The nanobody in this run covered a mostly helical patch on an XRE family transcriptional regulator from Empedobacter. The patch joined one face of a helix near the start of the chain to a later helix and the loop after it, mixing exposed hydrophobic side chains with charged and polar ones.

Target sequence: MKYEKITNKEEATQAVLQIRQDINNYTNDTELAKDLKMAKLTLYKRLAFSDWKAHEINTLNELLNSFNEKV

Starting nanobody: QVQLQESGGGLVMTGGSLRLSCAVSGRTSSVNAVAWFRQAPGKEREFVSGMVLEYEITYSADSVKDRFTISRDKTKNTVYLQMNSLKPEDTAVYYCAAKVSKILTGLKKPSNLDYWGQGTQVTVSS

Predicted complex (target, then binder):
């Protein structure tokens, strides 16, 4: 299991930073924002202030699970 | 090197208003975010309001979001905190802080900010 399930807003920020850092996951923030089902500026706000909403944390966990299944 | 100087603090009655200024000097083009924090006697510094400068993305703590507004004047390299409907619990030393990294995360945590001003006292009397 490459990515742990997240349970809070601070973990969400760290998980997204890890996804961005991992090679070949995304070529730009537009694609990452699309997979997170949010506008790019919304993504930047979430990263800066960790103001993630509950449904966004759920979406992020689904995305993390998909990466874990590709191994 | 980045220097930050707060101004605009003072004594005001409950319900009053103040506007704080954070003048940014030095390598101002390297500053990517500015945030306001405050510290009351015997308490830890707490996040008040912040801005990602390039996109003017803002966020304010729940306790102040209906009363405080962060803004900037790009031509003066100055960030403002407009404080309305002030309450005695807003009494604190107010600090501005800056982040110079392109990686703009964790702006609500004091440890993630790179440069700090000296602070300005705001006192709200009943």
């Amino acid at each position: 299991m490459k990515y742990e399930k997240i349970t809070n807003k601070e973990e969400a920020t760290q998980a997204v930073l890890q996804i961005r850092q991992d090679i070949n996951n995304y070529t730009n923030d537009t694609e990452l924002a699309k997979d997170l089902k949010m506008a790019k500026l919304t993504l930047y706000k979430r990263l800066a202030f960790s103001d993630w909403k509950a449904h966004e944390i759920n979406t992020l966990n689904e995305l993390l699970n998909s990466f874990n299944e590709k191994v | 090197q980045v220097q930050l100087q707060e101004s605009g603090g003072g004594l005001v009655m409950t319900g009053g208003s103040l506007r704080l200024s954070c003048a940014v000097s030095g390598r101002t083009s390297s500053v990517n975010a500015v945030a306001w924090f405050r510290q009351a006697p015997g308490k830890e510094r707490e996040f008040v309001s912040g801005m990602v400068l390039e996109y003017e993305i803002t966020y304010s703590a729940d306790s102040v979001k209906d009363r405080f507004t962060i803004s900037r004047d790009k031509t003066k390299n100055t960030v403002y905190l407009q404080m309305n409907s002030l309450k005695p619990e807003d009494t604190a030393v107010y600090y501005c802080a800056a982040k110079v990294s392109k990686i703009l995360t964790g702006l609500k945590k004091p440890s993630n900010l790179d440069y700090w001003g000296q602070g300005t006292q705001v006192t709200v009397s009943s």

Residues are numbered sequentially along each chain, not by an antibody scheme. The structures and all effects on binding described here came from computation, not experiment.

At the start, the nanobody's CDR2 lay across target residues L41, Y44, K45, F49 and D51, and its framework residue F47 also met F49. CDR3 reached the target's T13, L17, L47, A48 and F49, with backbone hydrogen bonds to A48. Each trial changed the template, meaning the best design so far, and was compared with it.

## Trial 1: L104M

L104M, in CDR3, was predicted to be neutral. Both leucine and methionine formed a backbone hydrogen bond with the target's A48. That bond needs no particular side chain, which may explain why the swap made little difference. The starting design remained the template.

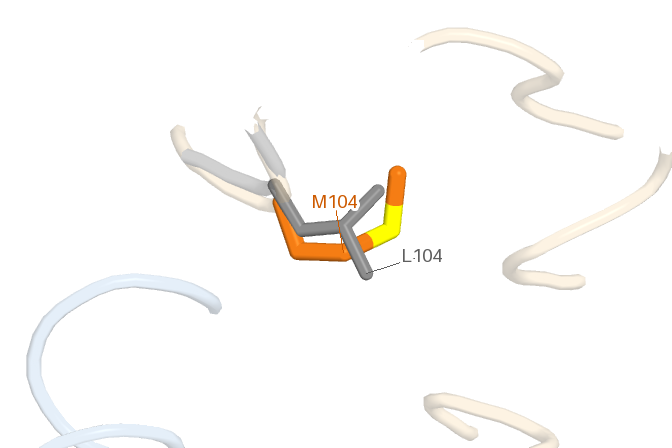
L104M, with no target residue close enough to draw; in all close-ups the old side chain is gray, the new one orange and target residues blue. Each close-up shows one of several predicted models, with close polar atoms joined by dashes; the text counts only contacts that most of the models share.

## Trial 2: I57L+K108Y

I57L+K108Y left the modelled interaction about as strong as before. In CDR2, L57 added the target's Y44 to its contact with K45. In CDR3, Y108 gave up lysine's hydrogen bond to the backbone of target F49, but lay against F49 and S50 and hydrogen-bonded to S50.

Nearby, binder G106 gained a backbone bond to L47 and binder K109 a salt bridge to E10, while T105 lost the target's T13. The extra contacts brought no net benefit, and the pair was set aside.

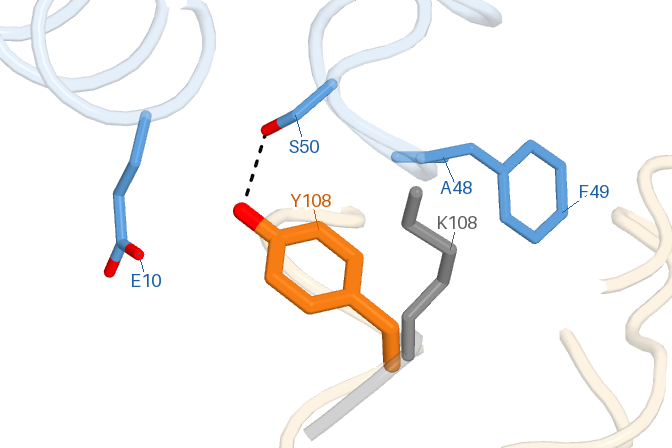
K108Y with target residues E10, A48, F49 and S50.

## Trial 3: G50I+Y59F

G50I+Y59F, both in CDR2, ranked far worse, and the complex could not be modelled reliably. Binder G50 had only grazed the target's F49, while Y59 had rested against K45, F49 and D51. Isoleucine might have crowded F49, or the missing tyrosine hydroxyl might have mattered beside charged neighbors. The trial could not separate the two.

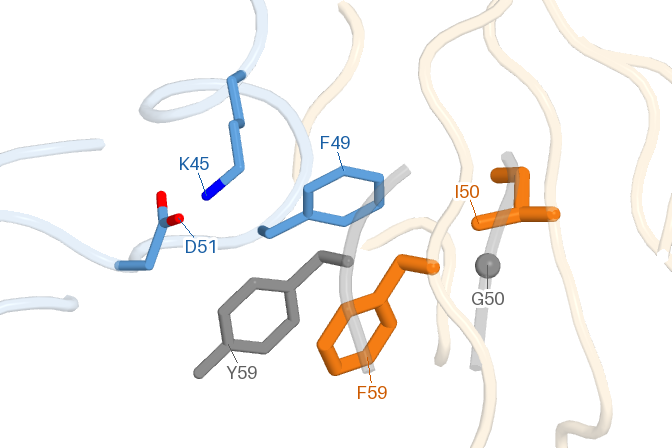
Y59F and G50I with target residues K45, F49 and D51.

## Trial 4: Y55H+L107F

Y55H+L107F produced a large predicted loss, with no dependable placement of the nanobody. Y55 in CDR2 had covered the target's L41 and Y44, and L107 in CDR3 had sat against A48 and F49. Histidine is smaller and more polar than tyrosine, and phenylalanine is bulkier than leucine, so either could have spoiled a hydrophobic fit.

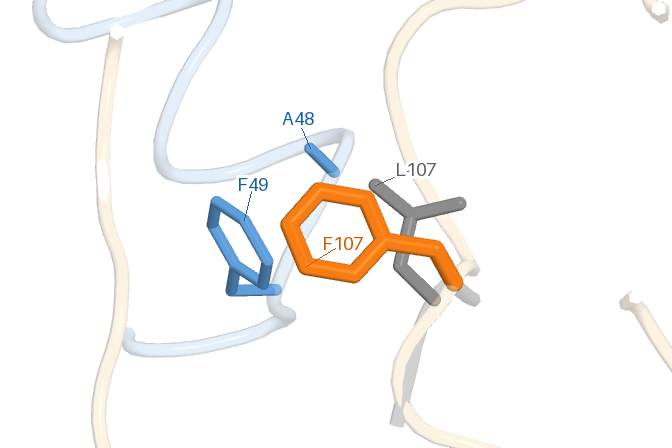
L107F, laid onto the template's pose, with target residues A48 and F49.

## Trial 5: K99R+K108Y

With K99R+K108Y, both in CDR3, the modelled interaction got stronger. Neither lysine nor arginine at 99 held a steady target contact. Y108 replaced lysine's bond to the F49 backbone with hydrogen bonds to the target's E10 and S50, while leaning on F49 and S50. As in trial 2, binder G106 bonded to the L47 backbone, K109 paired with E10, and T105 lost T13. Binder L104 also lost its bond to A48.

Tyrosine suits a spot where an aromatic surface adjoins polar groups. Still, K108Y had been part of a neutral pair earlier, so it could not take sole credit. Both changes entered the template.

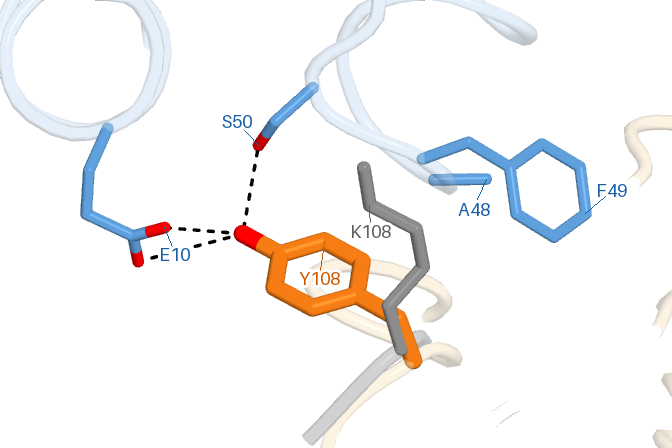
K108Y with target residues E10, A48, F49 and S50.

## Trial 6: G50N+Y108F

G50N+Y108F was predicted to be strongly deleterious, and no trustworthy binding arrangement emerged. Phenylalanine kept the ring at binder position 108 but lacked the hydroxyl available for bonding to the target's E10 and S50. Asparagine, meanwhile, put a polar side chain where glycine had skimmed F49. Either might account for the loss.

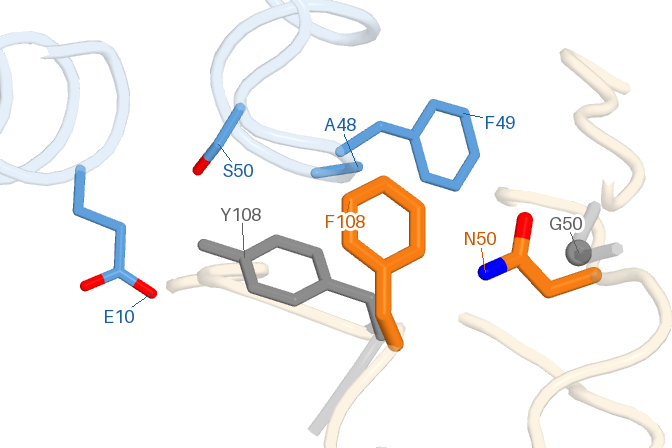
Y108F and G50N with target residues E10, A48, F49 and S50.

## Trial 7: Y108I

Y108I on its own ranked far worse, leaving the nanobody's position uncertain. Isoleucine has neither tyrosine's flat ring to lay against target F49 nor a group that can hydrogen-bond to E10 and S50. Hydrophobicity alone was apparently not enough here, and Y108 stayed.

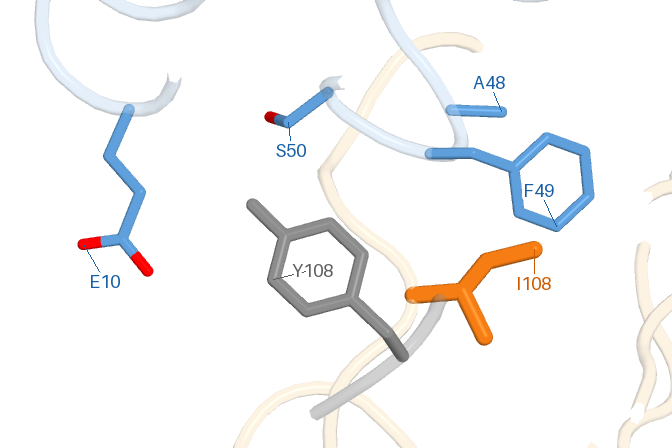
Y108I with target residues E10, A48, F49 and S50.

## Trial 8: Y55V

Y55V weakened the modelled interaction. Tyrosine at this CDR2 position had spanned the target's L41 and Y44, whereas valine reached only L41. The shorter side chain probably covered too little of this hydrophobic surface, so the template kept its tyrosine.

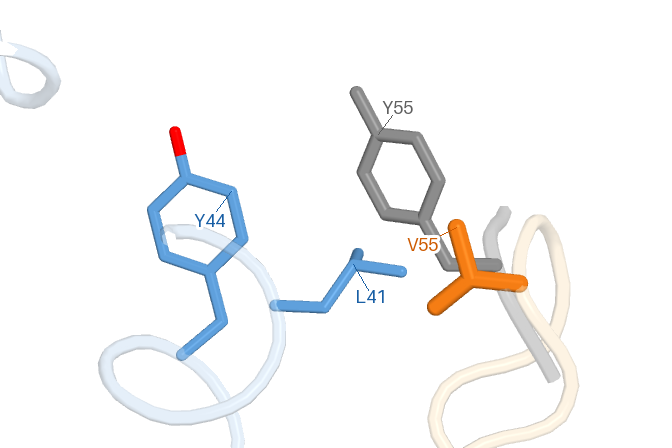
Y55V with target residues L41 and Y44.

## Trial 9: I57L+Y59H

I57L+Y59H gave a predicted gain. L57 again touched both Y44 and K45 of the target, while binder Y55 lost Y44. H59 let go of K45 but stayed against F49 and D51 and added a hydrogen bond to D51. Between the two changes, the backbone of binder T58 picked up a hydrogen bond to K45.

Histidine offers a compact ring and a hydrogen-bond donor, a plausible match for a phenylalanine next to an aspartate. Neither change was tested alone, and both were carried forward.

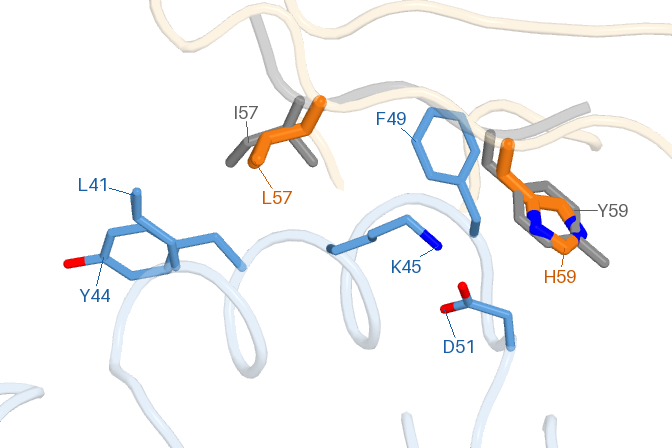
Y59H and I57L with target residues L41, Y44, K45, F49 and D51.

## Trial 10: L104M

L104M, made on the updated template, was expected to reduce affinity. Leucine and methionine each only brushed the target's L47 and A48, so the contacts did not explain the loss. The same change had been neutral in trial 1, a reminder that an outcome can depend on the rest of the design. L104 was retained.

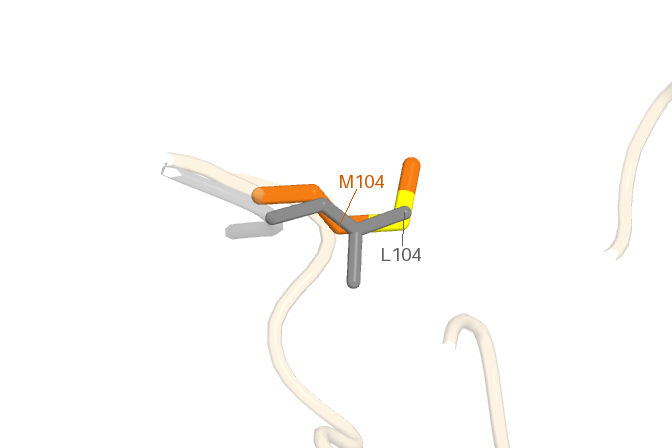
L104M, with no target residue near enough to be shown.

## Trial 11: G50A+H59D

G50A+H59D made the modelled interaction much weaker. Alanine made fuller contact with target F49 than glycine had, but binder V52 lost its own contact with that ring. D59 still touched F49, yet placed a negative charge near the target's D51, where histidine had offered a hydrogen bond. The bond from binder T58 to K45 also disappeared. Charge repulsion was a likely contributor, though alanine may also have disturbed the fit around F49.

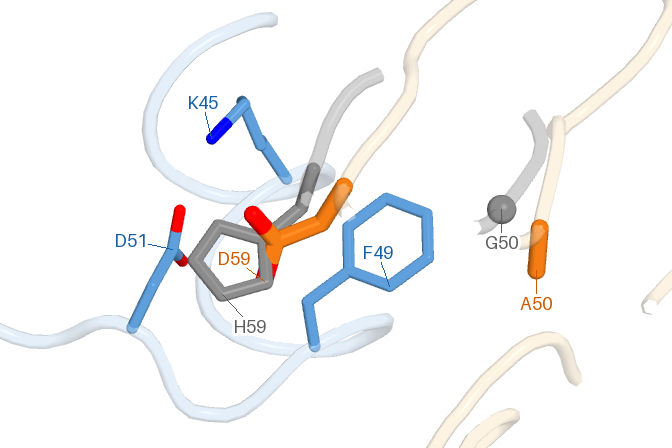
H59D and G50A with target residues K45, F49 and D51.

## Trial 12: G106R

G106R, in CDR3, was expected to enhance affinity. Glycine had contributed only backbone hydrogen bonds to the target's L47 and A48. Arginine preserved these and reached the earlier helix, lying along E10 and T13, forming a salt bridge with E10 and hydrogen-bonding to Q14. Elsewhere, binder L57 lost Y44.

As the only change, G106R earned the credit, probably because a long, positive side chain could engage this acidic, polar surface without disrupting the backbone pairing. It joined the template.

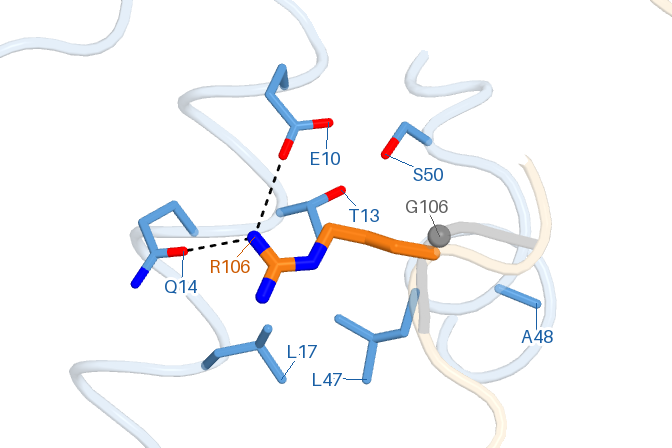
G106R with target residues E10, T13, Q14, L17, L47, A48 and S50.

## Trial 13: L104I+L107K

For L104I+L107K, the predicted loss was large, and the model found no convincing complex. Binder L104 had been at the fringe of the interface, but L107 had nestled against the target's A48 and F49. A charged lysine in that hydrophobic spot was the more obvious suspect, although the branched isoleucine could also have altered CDR3's shape.

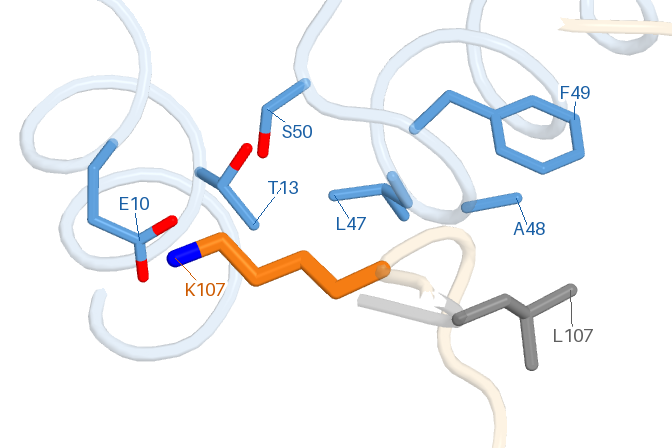
L107K, superimposed on the template's pose, with target residues E10, T13, L47, A48, F49 and S50.

## Trial 14: V52S

V52S ranked far worse and yielded no reliable model of binding. Valine in CDR2 had been one of the side chains surrounding the target's F49. Serine is smaller and polar, so the result suggested that this ring needed nonpolar cover from position 52.

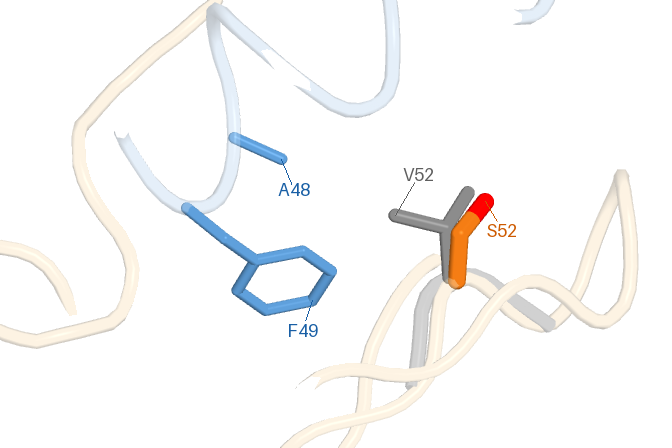
V52S, placed on the template's pose, with target residues A48 and F49.

## Trial 15: L107Q

L107Q was predicted to be highly deleterious, again without a credible bound structure. Glutamine could in principle keep leucine's backbone bond to target A48, but it brought a polar amide to the surface of A48 and F49. This single change pointed to the leucine side chain itself as important, consistent with the losses in the pairs containing L107F and L107K.

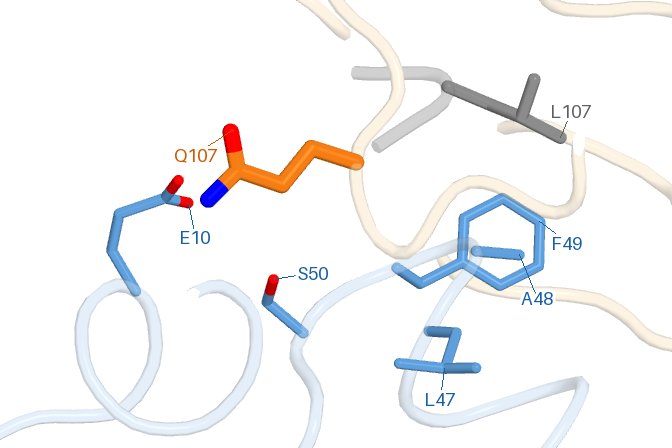
L107Q, overlaid on the template's pose, with target residues E10, L47, A48, F49 and S50.

## Trial 16: R106N+Y108R

R106N+Y108R was expected to reduce affinity sharply. N106 hydrogen-bonded to the target's E10 and kept the backbone bond to L47, but lost the salt bridge and the links to T13, Q14 and A48. R108 bonded only to the F49 backbone, giving up tyrosine's hydrogen bonds and its close fit against A48, F49 and S50.

Binder T105 also lost L47, and although Y55 and L57 regained Y44, that did not compensate. Having an arginine somewhere in CDR3 seemed to be no substitute for the earlier arrangement.

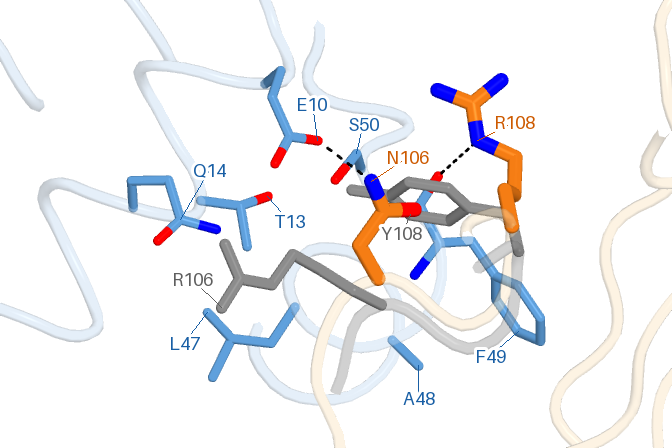
R106N and Y108R with target residues E10, T13, Q14, L47, A48, F49 and S50.

## Trial 17: G50S+L57F

The modelled interaction got far weaker with G50S+L57F. Serine, like glycine, made only glancing contact with target F49. F57 spread over L41, K45 and F49, where leucine had met just K45. However, binder F47 lost F49, T58 lost its bond to K45, and H59 no longer rested against D51. The larger ring may have displaced its neighbors, but serine could have contributed too.

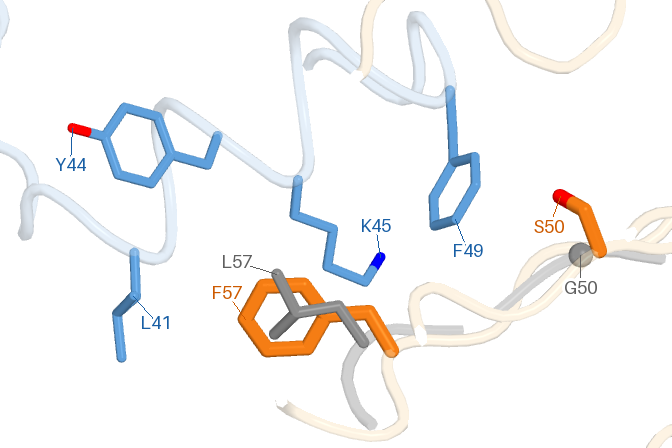
L57F and G50S with target residues L41, Y44, K45 and F49.

## Trial 18: G50W+L104W

G50W+L104W led to a large predicted loss, with no well-defined binding mode. Binder G50 had lightly touched the target's F49, and L104 had skirted L47 and A48. Tryptophan may have been too large at either site, since a light contact does not necessarily mean there is room to fill. The template was left unchanged.

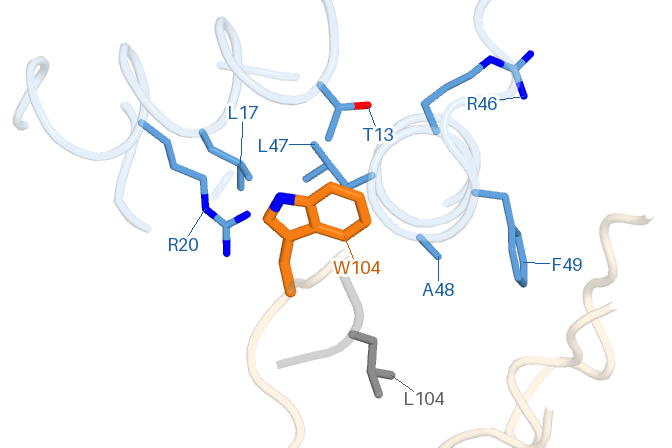
L104W, set onto the template's pose, with target residues T13, L17, R20, R46, L47, A48 and F49.

## The resulting design

The best design was the one from trial 12, carrying I57L+Y59H+K99R+G106R+K108Y. It ranked far better than the starting nanobody, and its predicted interface was moderately confident.

Final nanobody: QVQLQESGGGLVMTGGSLRLSCAVSGRTSSVNAVAWFRQAPGKEREFVSGMVLEYELTHSADSVKDRFTISRDKTKNTVYLQMNSLKPEDTAVYYCAARVSKILTRLYKPSNLDYWGQGTQVTVSS

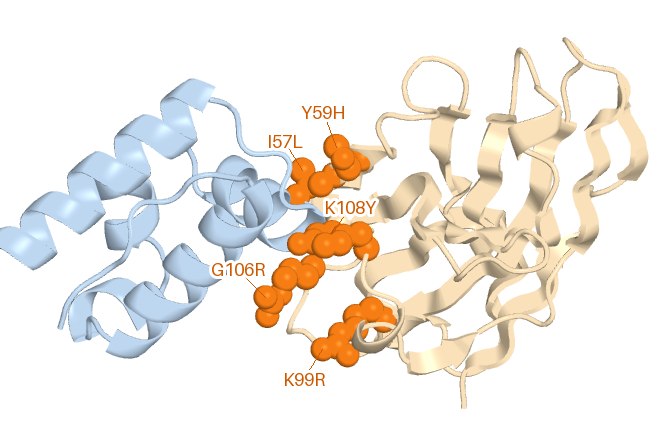
The whole final complex, with the target pale blue, the binder pale orange and the side chains that differ from the start as orange spheres.

## What this target wants

The predictions favored a snug, largely nonpolar enclosure for the target's F49, built from binder F47, V52, H59, L107 and Y108. Single changes supported a hydrophobic valine at 52, leucine at 107 and tyrosine at 108. Next to this core, the CDR3 backbone at 106 and 107 paired with the target's L47 and A48.

Around the edges, the predictions favored polar partners with enough reach. Binder R106 engaged E10 and Q14, Y108 bonded to E10 and S50, and K109 added a salt bridge to E10. In CDR2, tyrosine was preferred to valine at 55, beside target L41. L57 and H59 helped as a pair, sitting against K45 and D51 respectively, with the T58 backbone bonded to K45.

The models argued against polar residues at binder positions 52 and 107, a purely aliphatic one at 108 and, less directly, a negative charge near the target's D51. They gave no reason to replace L104. Glycine also looked safest at 50: every variant that replaced it ranked far worse, though each carried a second change.